The target is a DUF3562 domain-containing protein from Microbacterium: MAMEQVDFDVVVGEIVERLENRYPTKPKEAVRSAVESAYAHFARARVRDFLPVLIEREAKARLERPI

The starting binder is a nanobody (VHH), numbered sequentially along its chain: EVQLVESGGGLVQAGDSLRLSCTASGRTFSTDFIAWFRQAPGKEREFVSVIKVSSGSTDYADSVRGRFSISADSAKNTVYLQMNSLKPEDTAVYYCAVPKKRGGYVSLYAEYYAHWGQGTQVTVSS

Structure prediction before any mutation:
Amino acid sequence: MAMEQVDFDVVVGEIVERLENRYPTKPKEAVRSAVESAYAHFARARVRDFLPVLIEREAKARLERPI
Amino acid sequence: EVQLVESGGGLVQAGDSLRLSCTASGRTFSTDFIAWFRQAPGKEREFVSVIKVSSGSTDYADSVRGRFSISADSAKNTVYLQMNSLKPEDTAVYYCAVPKKRGGYVSLYAEYYAHWGQGTQVTVSS
């Protein structure tokens, strides 16, 4: 398995911060939950080069779904 | 230290193709991420595509997936964006940039990128 040198916990933290800034009306826990769910979705994936943007895109989609 | 220059924009009709170039001044970027963004009047810069030059791996915004293709020529320090089946909604100034942080943390959001070129205008008439 080829490992990128990106620490996934660091990536999750950065994406949470980015999305909190973009969705200030969403509860912070909802933002974190969306990012963690997106991370879990891609954790088994073989695609490594773009994991940060894939996680970010999926979390954004989850935050934008109607409740 | 990286300086990027976009070129290849123009006025075309819907359905046409156009190829944009993003050239780095006197430097290889075989190990770097290079992204394309676009900005229509009154809108934020929107992510279009990204390539990891060293591996050739690519990613695309859903709005352009299947129509646009990003590639690199490391010998020429150039990244290309081939745009096929152009639509009026593709009209924008197109920019290339690299991520700000070491380690290549790519993002959908333009504020995490640097070394922006001056942009090249693409206008698609209906």
């Amino acid at each position: 398995m080829a490992m990128e040198q990106v620490d996934f916990d660091v990536v999750v933290g950065e994406i949470v911060e980015r999305l909190e800034n973009r969705y200030p009306t969403k509860p912070k826990e909802a933002v974190r939950s969306a990012v963690e769910s997106a991370y879990a979705h891609f954790a088994r994936a073989r695609v490594r080069d773009f994991l940060p943007v894939l996680i970010e895109r999926e979390a954004k989609a989850r935050l934008e779904r109607p409740i | 230290e990286v300086q990027l220059v976009e070129s290849g924009g123009g006025l075309v009709q819907a359905g046409d193709s156009l190829r944009l170039s993003c050239t780095a001044s006197g430097r290889t970027f075989s190990t770097d991420f290079i992204a394309w963004f676009r900005q229509a009047p009154g809108k934020e810069r929107e992510f279009v595509s990204v390539i990891k030059v060293s591996s050739g791996s690519t990613d695309y915004a859903d709005s352009v997936r299947g129509r646009f293709s990003i590639s690199a020529d490391s010998a020429k320090n150039t990244v290309y964006l081939q745009m096929n089946s152009l639509k009026p909604e593709d009209t924008a100034v197109y920019y290339c940039a690299v991520p700000k942080k070491r380690g290549g943390y790519v993002s959908l959001y333009a504020e995490y990128y640097a070394h922006w070129g001056q942009g090249t205008q693409v206008t698609v008439s209906s």

The site combines two helical stretches of the target, one carrying Glu14, Arg18, Leu19 and Arg22, the other Val53, Glu56 and Arg57, with a loop bearing Asp49 and Phe50. The nanobody lays CDR3 against the helices, while CDR1 and CDR2 meet the loop.

All structures and binding effects here, however plausible, are computed and have not been measured. Each design is made from the best one so far, the template, and compared with it.

## Design 1

With T58N and D59M in CDR2 and V106N in CDR3, predicted binding is improved. Met59 gives up a salt bridge to target Arg57 but extends its packing from Phe50 to Val53 and Leu54, a hydrophobic patch suited to methionine. Binder Asp62 takes over the salt bridge. Asn106 keeps valine's contact with target Val53 and adds hydrogen bonds to the Asp49 and Val53 backbone, plus one from its own backbone to Arg18. Position 58 only grazes the target, and binder Ser55 and Ser57 lose their hydrogen bonds to Asp49. The mutations cannot be credited separately, and all three enter the template.

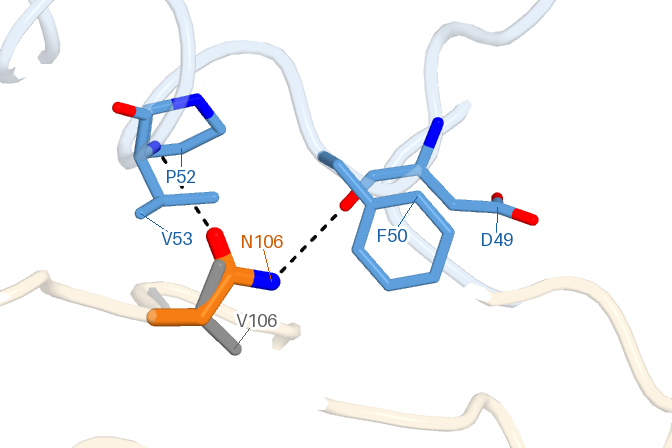
V106N beside target Asp49, Phe50, Pro52 and Val53, with the old side chain gray, the new one orange and target residues blue. Throughout, dashed lines are the polar contacts of just the one model drawn; the discussion ignores those that don't recur across predictions.

## Design 2

Adding S57R in CDR2 and Y109W in CDR3 makes the nanobody more likely to bind, by the model. Where serine packed only against target Phe50, arginine also reaches Val47 and pairs with Asp49. Trp109 retains tyrosine's contacts with target Leu19, Arg22 and Glu56, and its broader ring adds Arg18. Both mutations are kept.

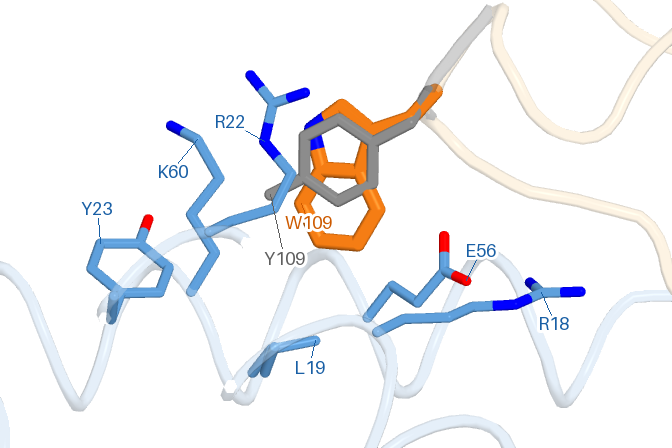
Y109W among target Arg18, Leu19, Arg22 and Glu56.

## Design 3

R57T with W109D is far inferior by the score, and the model cannot place the nanobody reliably. Threonine cannot form the salt bridge to target Asp49, and aspartate would replace a large ring with a negative charge beside Glu56. Either could be responsible.

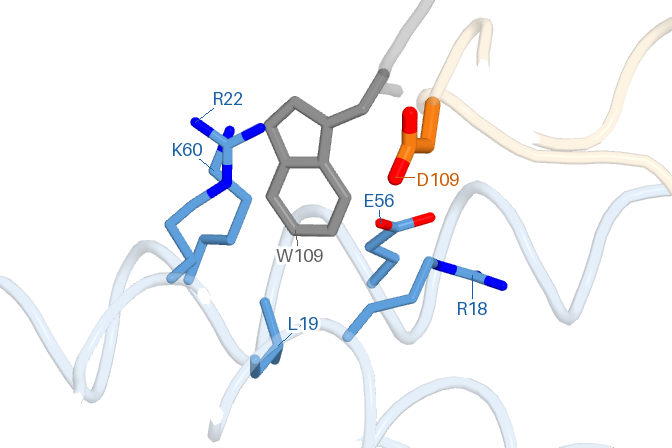
W109D with target Leu19, Arg22 and Glu56.

## Design 4

S107N, alone in CDR3, greatly reduces predicted binding. The template's serine hydrogen-bonds to target Arg18 and Glu56, linking the two helices. No dependable complex emerges with asparagine, which may be too long for that space.

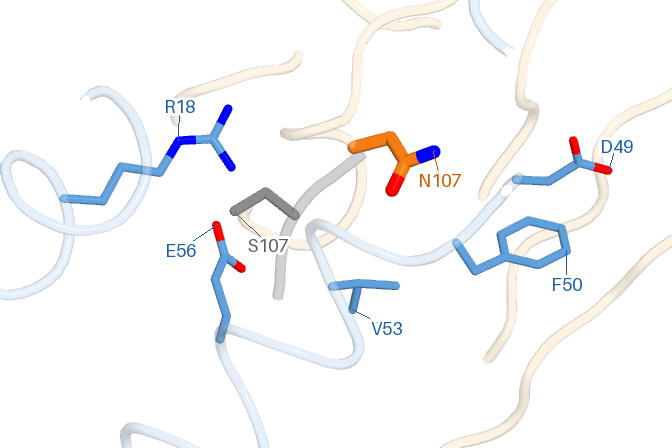
S107N, laid onto the template's pose, near target Arg18, Val53 and Glu56.

## Design 5

Predicted binding is reduced by R57A. Alanine still touches target Phe50 but loses Val47 and the Asp49 salt bridge. This single mutation supports a contribution from the binder's arginine itself, probably through reach and charge.

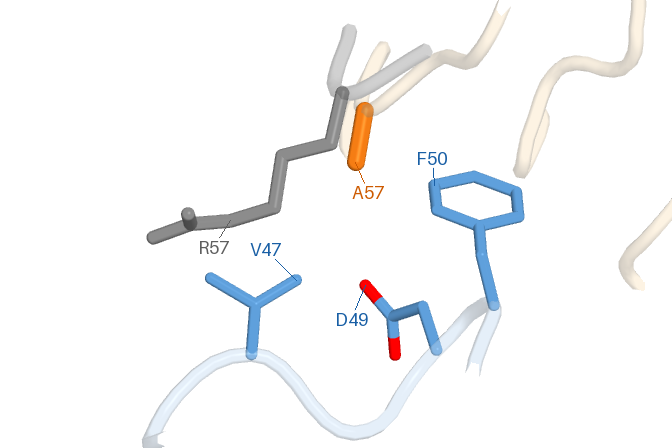
R57A facing target Val47, Asp49 and Phe50.

## Design 6

Together, R57K and N106S are computed to be strongly unfavorable. Lysine preserves the salt bridge to target Asp49, though it loses Val47. Ser106 keeps only its backbone bond to target Arg18, giving up asparagine's other hydrogen bonds and its packing against Phe50, Pro52 and Val53. That looks the larger loss, but the two are not separated.

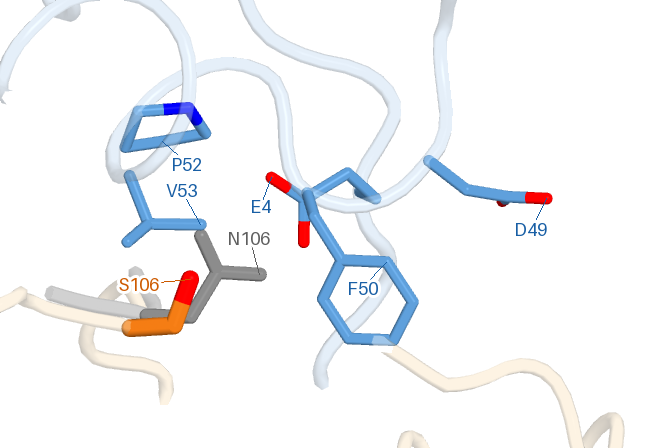
N106S beside target Asp49, Phe50, Pro52 and Val53.

## Design 7

K52Y in CDR2 and N106P leave the nanobody much less likely to bind, by the model, with no trustworthy placement. Tyrosine removes a charge that paired with target Asp49. Proline lacks asparagine's hydrogen-bonding amide and may also distort CDR3.

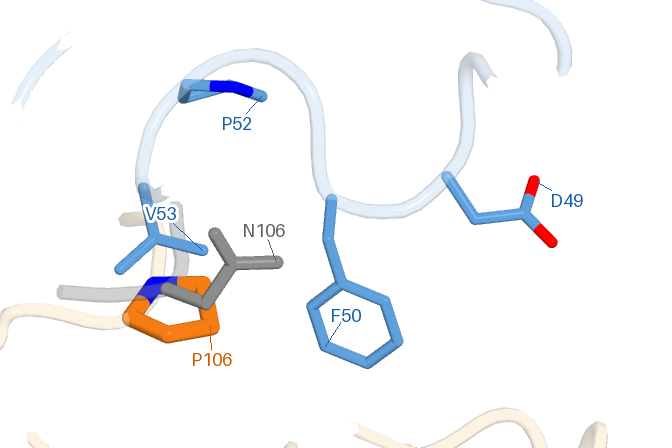
N106P against target Asp49, Phe50, Pro52 and Val53.

## Design 8

Y105W, in CDR3, is computed to be favorable. Like tyrosine, tryptophan lies against target Val10, Val11 and Glu14, but it also reaches Pro52. Covering more of this largely nonpolar surface apparently outweighs a lost hydrogen bond between binder Ser107 and target Arg18. This design becomes the template.

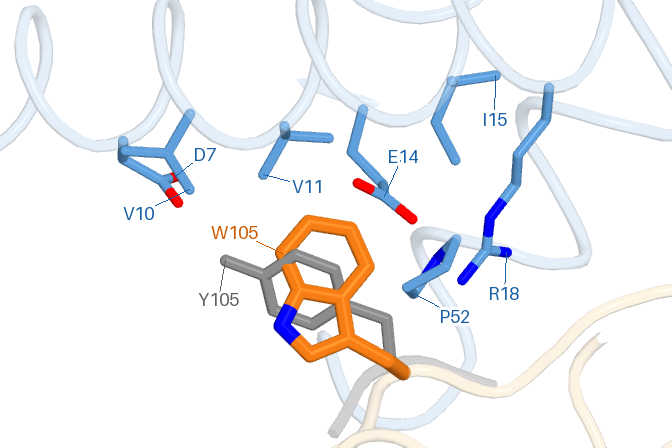
Y105W among target Val10, Val11, Glu14 and Pro52.

## Design 9

With S107T, predicted binding is sharply reduced. Threonine retains a hydroxyl like the one serine offers target Glu56, yet the model finds no convincing complex. As with asparagine, crowding is a reasonable inference, here from just one extra methyl group.

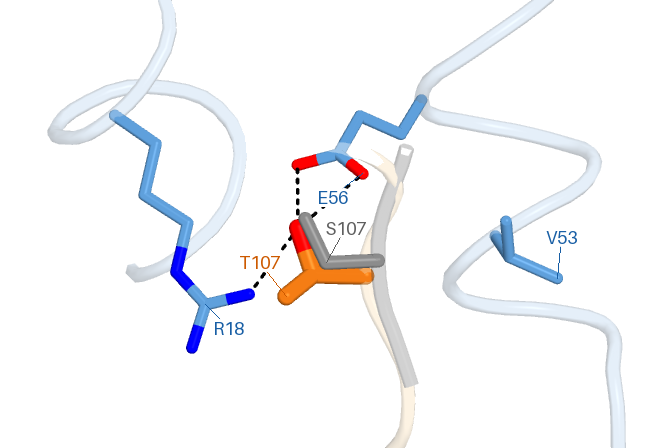
S107T near target Arg18, Val53 and Glu56.

## Design 10

F33Q in CDR1, with L108R and W109Y in CDR3, is far inferior by the score. The binding geometry is uncertain, but glutamine removes a ring from target Asp49 and Phe50, and Arg108 would bring positive charge toward target Arg57, where leucine packed. Tyr109 was accommodated earlier, so it seems the least likely main cause.

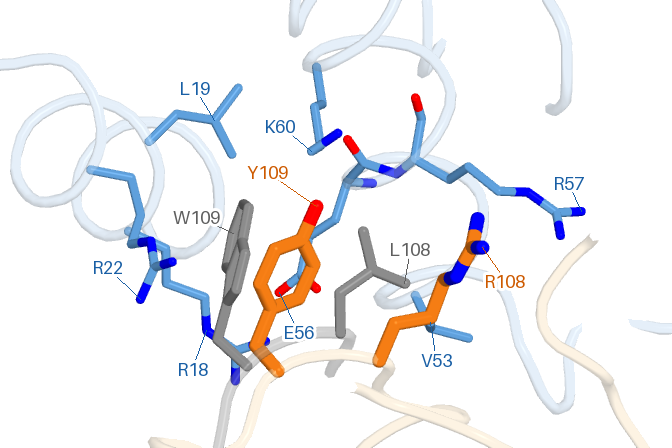
W109Y and L108R, laid onto the template's pose, with target Arg22, Val53, Glu56 and Arg57.

## Design 11

Combining F33Y, W105Y and W109E greatly reduces predicted binding and leaves the docking unresolved. Tyr105 undoes the gain of design 8, and Glu109 would set an acid beside target Glu56 in place of aromatic packing. The effect of the added hydroxyl at binder position 33 cannot be disentangled.

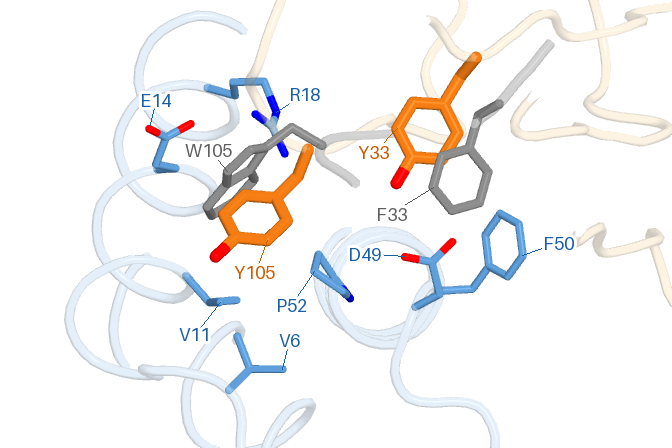
W105Y and F33Y with target Val11, Glu14, Asp49 and Phe50.

## Design 12

By the model, M59D with Y112D in CDR3 is much less likely to bind. No reliable structure results. Aspartate is a poor substitute for methionine on target Phe50, Val53 and Leu54, and Tyr112 no longer offers a ring to Arg18. Since the starting design docked with Asp59, that reversal alone may not explain the outcome.

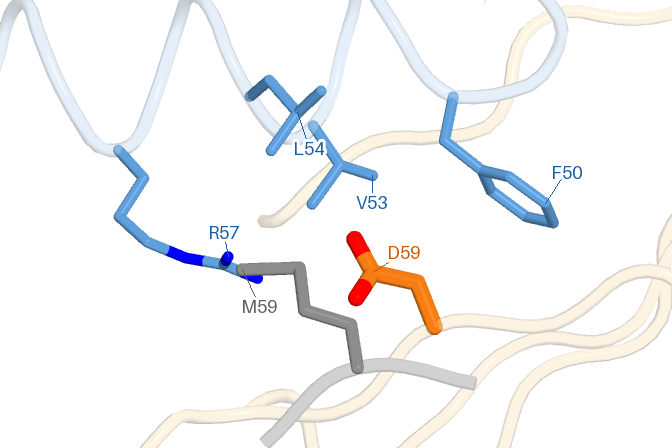
M59D facing target Phe50, Val53, Leu54 and Arg57.

## Design 13

F33Y, S107L and L108S are computed to be highly unfavorable, and the nanobody has no clear position. Leu107 adds bulk and cannot make serine's hydrogen bond to target Glu56, while Ser108 offers little to pack against Val53 and Arg57. Tyr33 again cannot be judged separately.

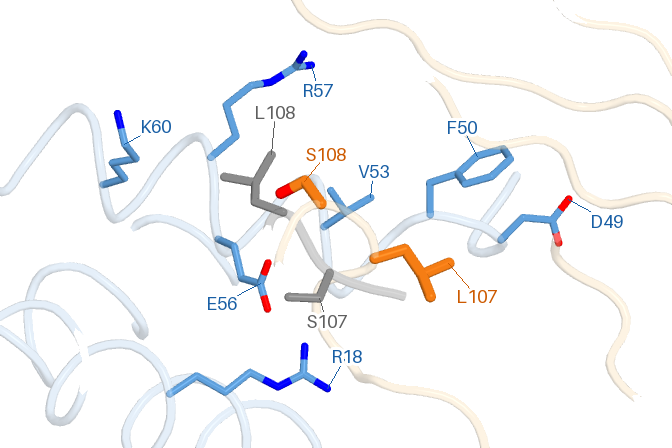
L108S and S107L, laid onto the template's pose, near target Arg18, Val53, Glu56 and Arg57.

## Design 14

L108Y by itself is far inferior by the score. Tyrosine keeps the backbone hydrogen bond to target Glu56 and the contacts with Val53 and Arg57, but trades packing on Glu56 for Lys60. Other contacts even appear, including binder Phe47 against target Val53. The contacts do not explain so large a drop; leucine's shape may simply fit better.

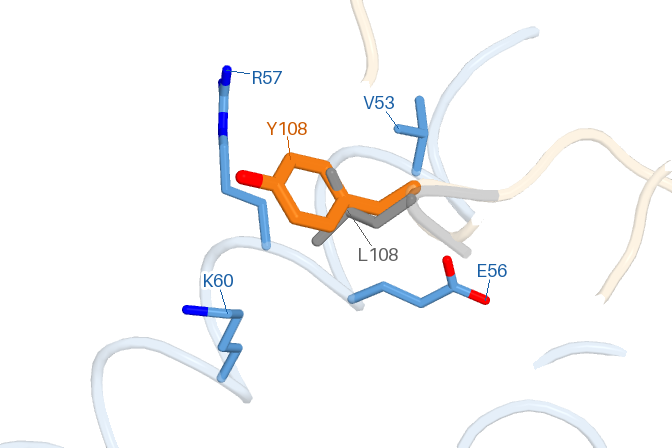
L108Y beside target Val53, Glu56, Arg57 and Lys60.

## Design 15

Predicted binding is much reduced with M59W and W109F. Trp59 touches the same target residues as methionine, and Phe109 keeps Leu19, Arg22 and Glu56 while adding Lys60. The contacts offer no clear cause, though a rigid ring at 59 or a smaller one at 109 could pack less snugly.

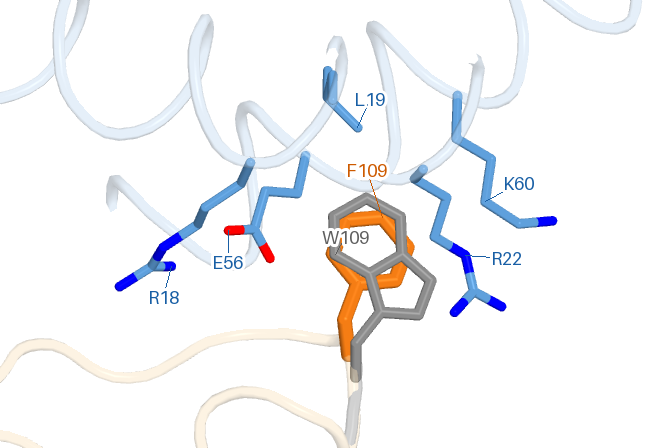
W109F among target Leu19, Arg22, Glu56 and Lys60.

## Design 16

The CDR3 mutations G104D, L108H and Y112T make binding far less likely, by the model, and yield no credible complex. Gly104 only brushes target Asp49 and Pro52, so aspartate could introduce repulsion or restrict the loop. Histidine puts a polar ring where leucine met target Val53, and threonine removes the ring lying against Arg18.

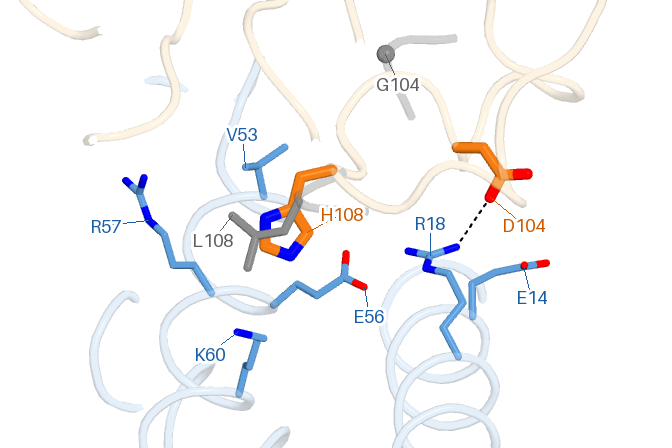
L108H and G104D with target Glu14, Arg18, Val53 and Glu56.

## Design 17

K101R, G104D and Y112D are computed to be very unfavorable, again without a settled placement. Lys101 makes only marginal contact with target Glu14, and arginine conserves its charge. Suspicion falls more on the aspartates, which replace a flexible glycine and the ring on target Arg18, though neither is tested alone.

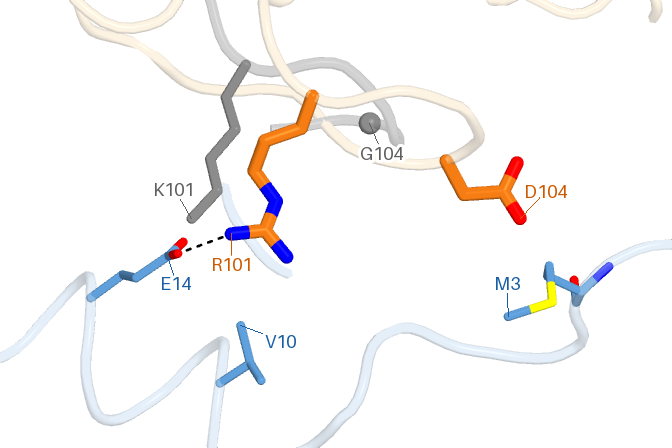
G104D and K101R near target Met3, Val10 and Glu14.

## Design 18

Y112R strongly reduces predicted binding. Arginine gains a salt bridge to target Glu14 and still packs against Arg18, but now two positive charges sit together, and binder Asn106 loses its backbone bond to Arg18. Those costs appear to exceed the value of the new ion pair.

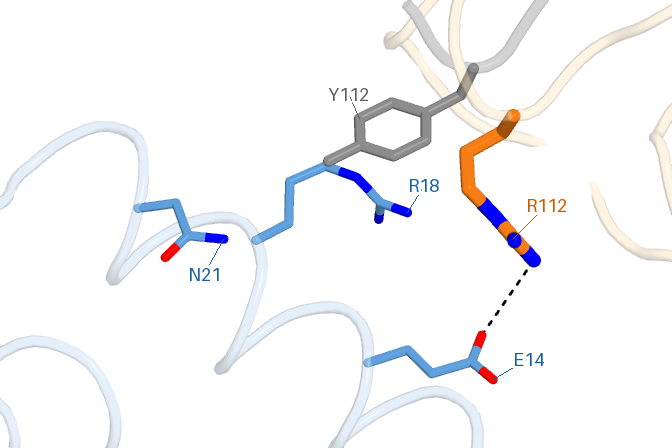
Y112R beside target Glu14, Arg18 and Asn21.

## Design 19

The combination of N58F, W105F and S107Y is far inferior by the score, and its docking is uncertain. Position 58 is peripheral, and Phe105 offers less surface than tryptophan to the target's valines and Pro52. Tyr107 is the likeliest problem, given that even threonine fares badly there.

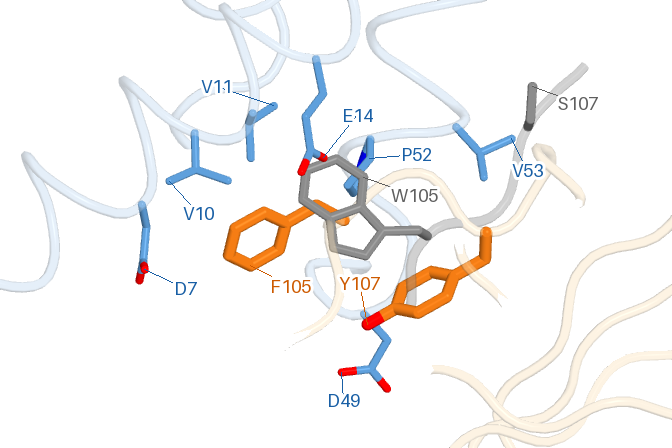
W105F and S107Y with target Val10, Val11, Pro52 and Val53.

## The final design

The best design overall is design 8, carrying S57R, T58N, D59M, Y105W, V106N and Y109W. Its predicted binding is greatly improved over the start, and its interface is modelled with confidence.

Its sequence is: EVQLVESGGGLVQAGDSLRLSCTASGRTFSTDFIAWFRQAPGKEREFVSVIKVSSGRNMYADSVRGRFSISADSAKNTVYLQMNSLKPEDTAVYYCAVPKKRGGWNSLWAEYYAHWGQGTQVTVSS

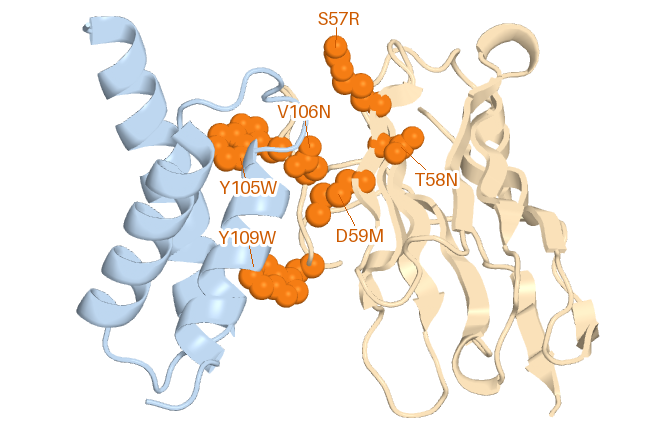
The whole final complex, with the target pale blue, the binder pale orange and side chains that differ from the start as orange spheres.

## What this target wants

The predictions favor a CDR3 that combines broad packing with compact hydrogen-bonding residues. Tryptophan suits binder position 105, over target Val10, Val11 and Pro52, and appears to suit 109, against Leu19 and Arg22. Between them, Asn106 bonds to the target backbone, Ser107 to Glu56, and Leu108 fits against Val53, Glu56 and Arg57. Binder Tyr112 supplies an uncharged ring for target Arg18.

Around the target loop, the predictions favor positive side chains at binder positions 52 and 57 for Asp49, and hydrophobic ones, Phe33 and Met59, around Phe50.

The clearest things to avoid, each shown by single mutations, are enlarging Ser107, putting tyrosine at 108, placing arginine at 112 and trimming binder Arg57 to alanine. Acidic residues at 59, 104, 109 and 112 also look unfavorable, although that evidence comes only from combinations. Extra contacts do not by themselves improve predicted binding here; the side chain's size and charge must also suit its neighbors.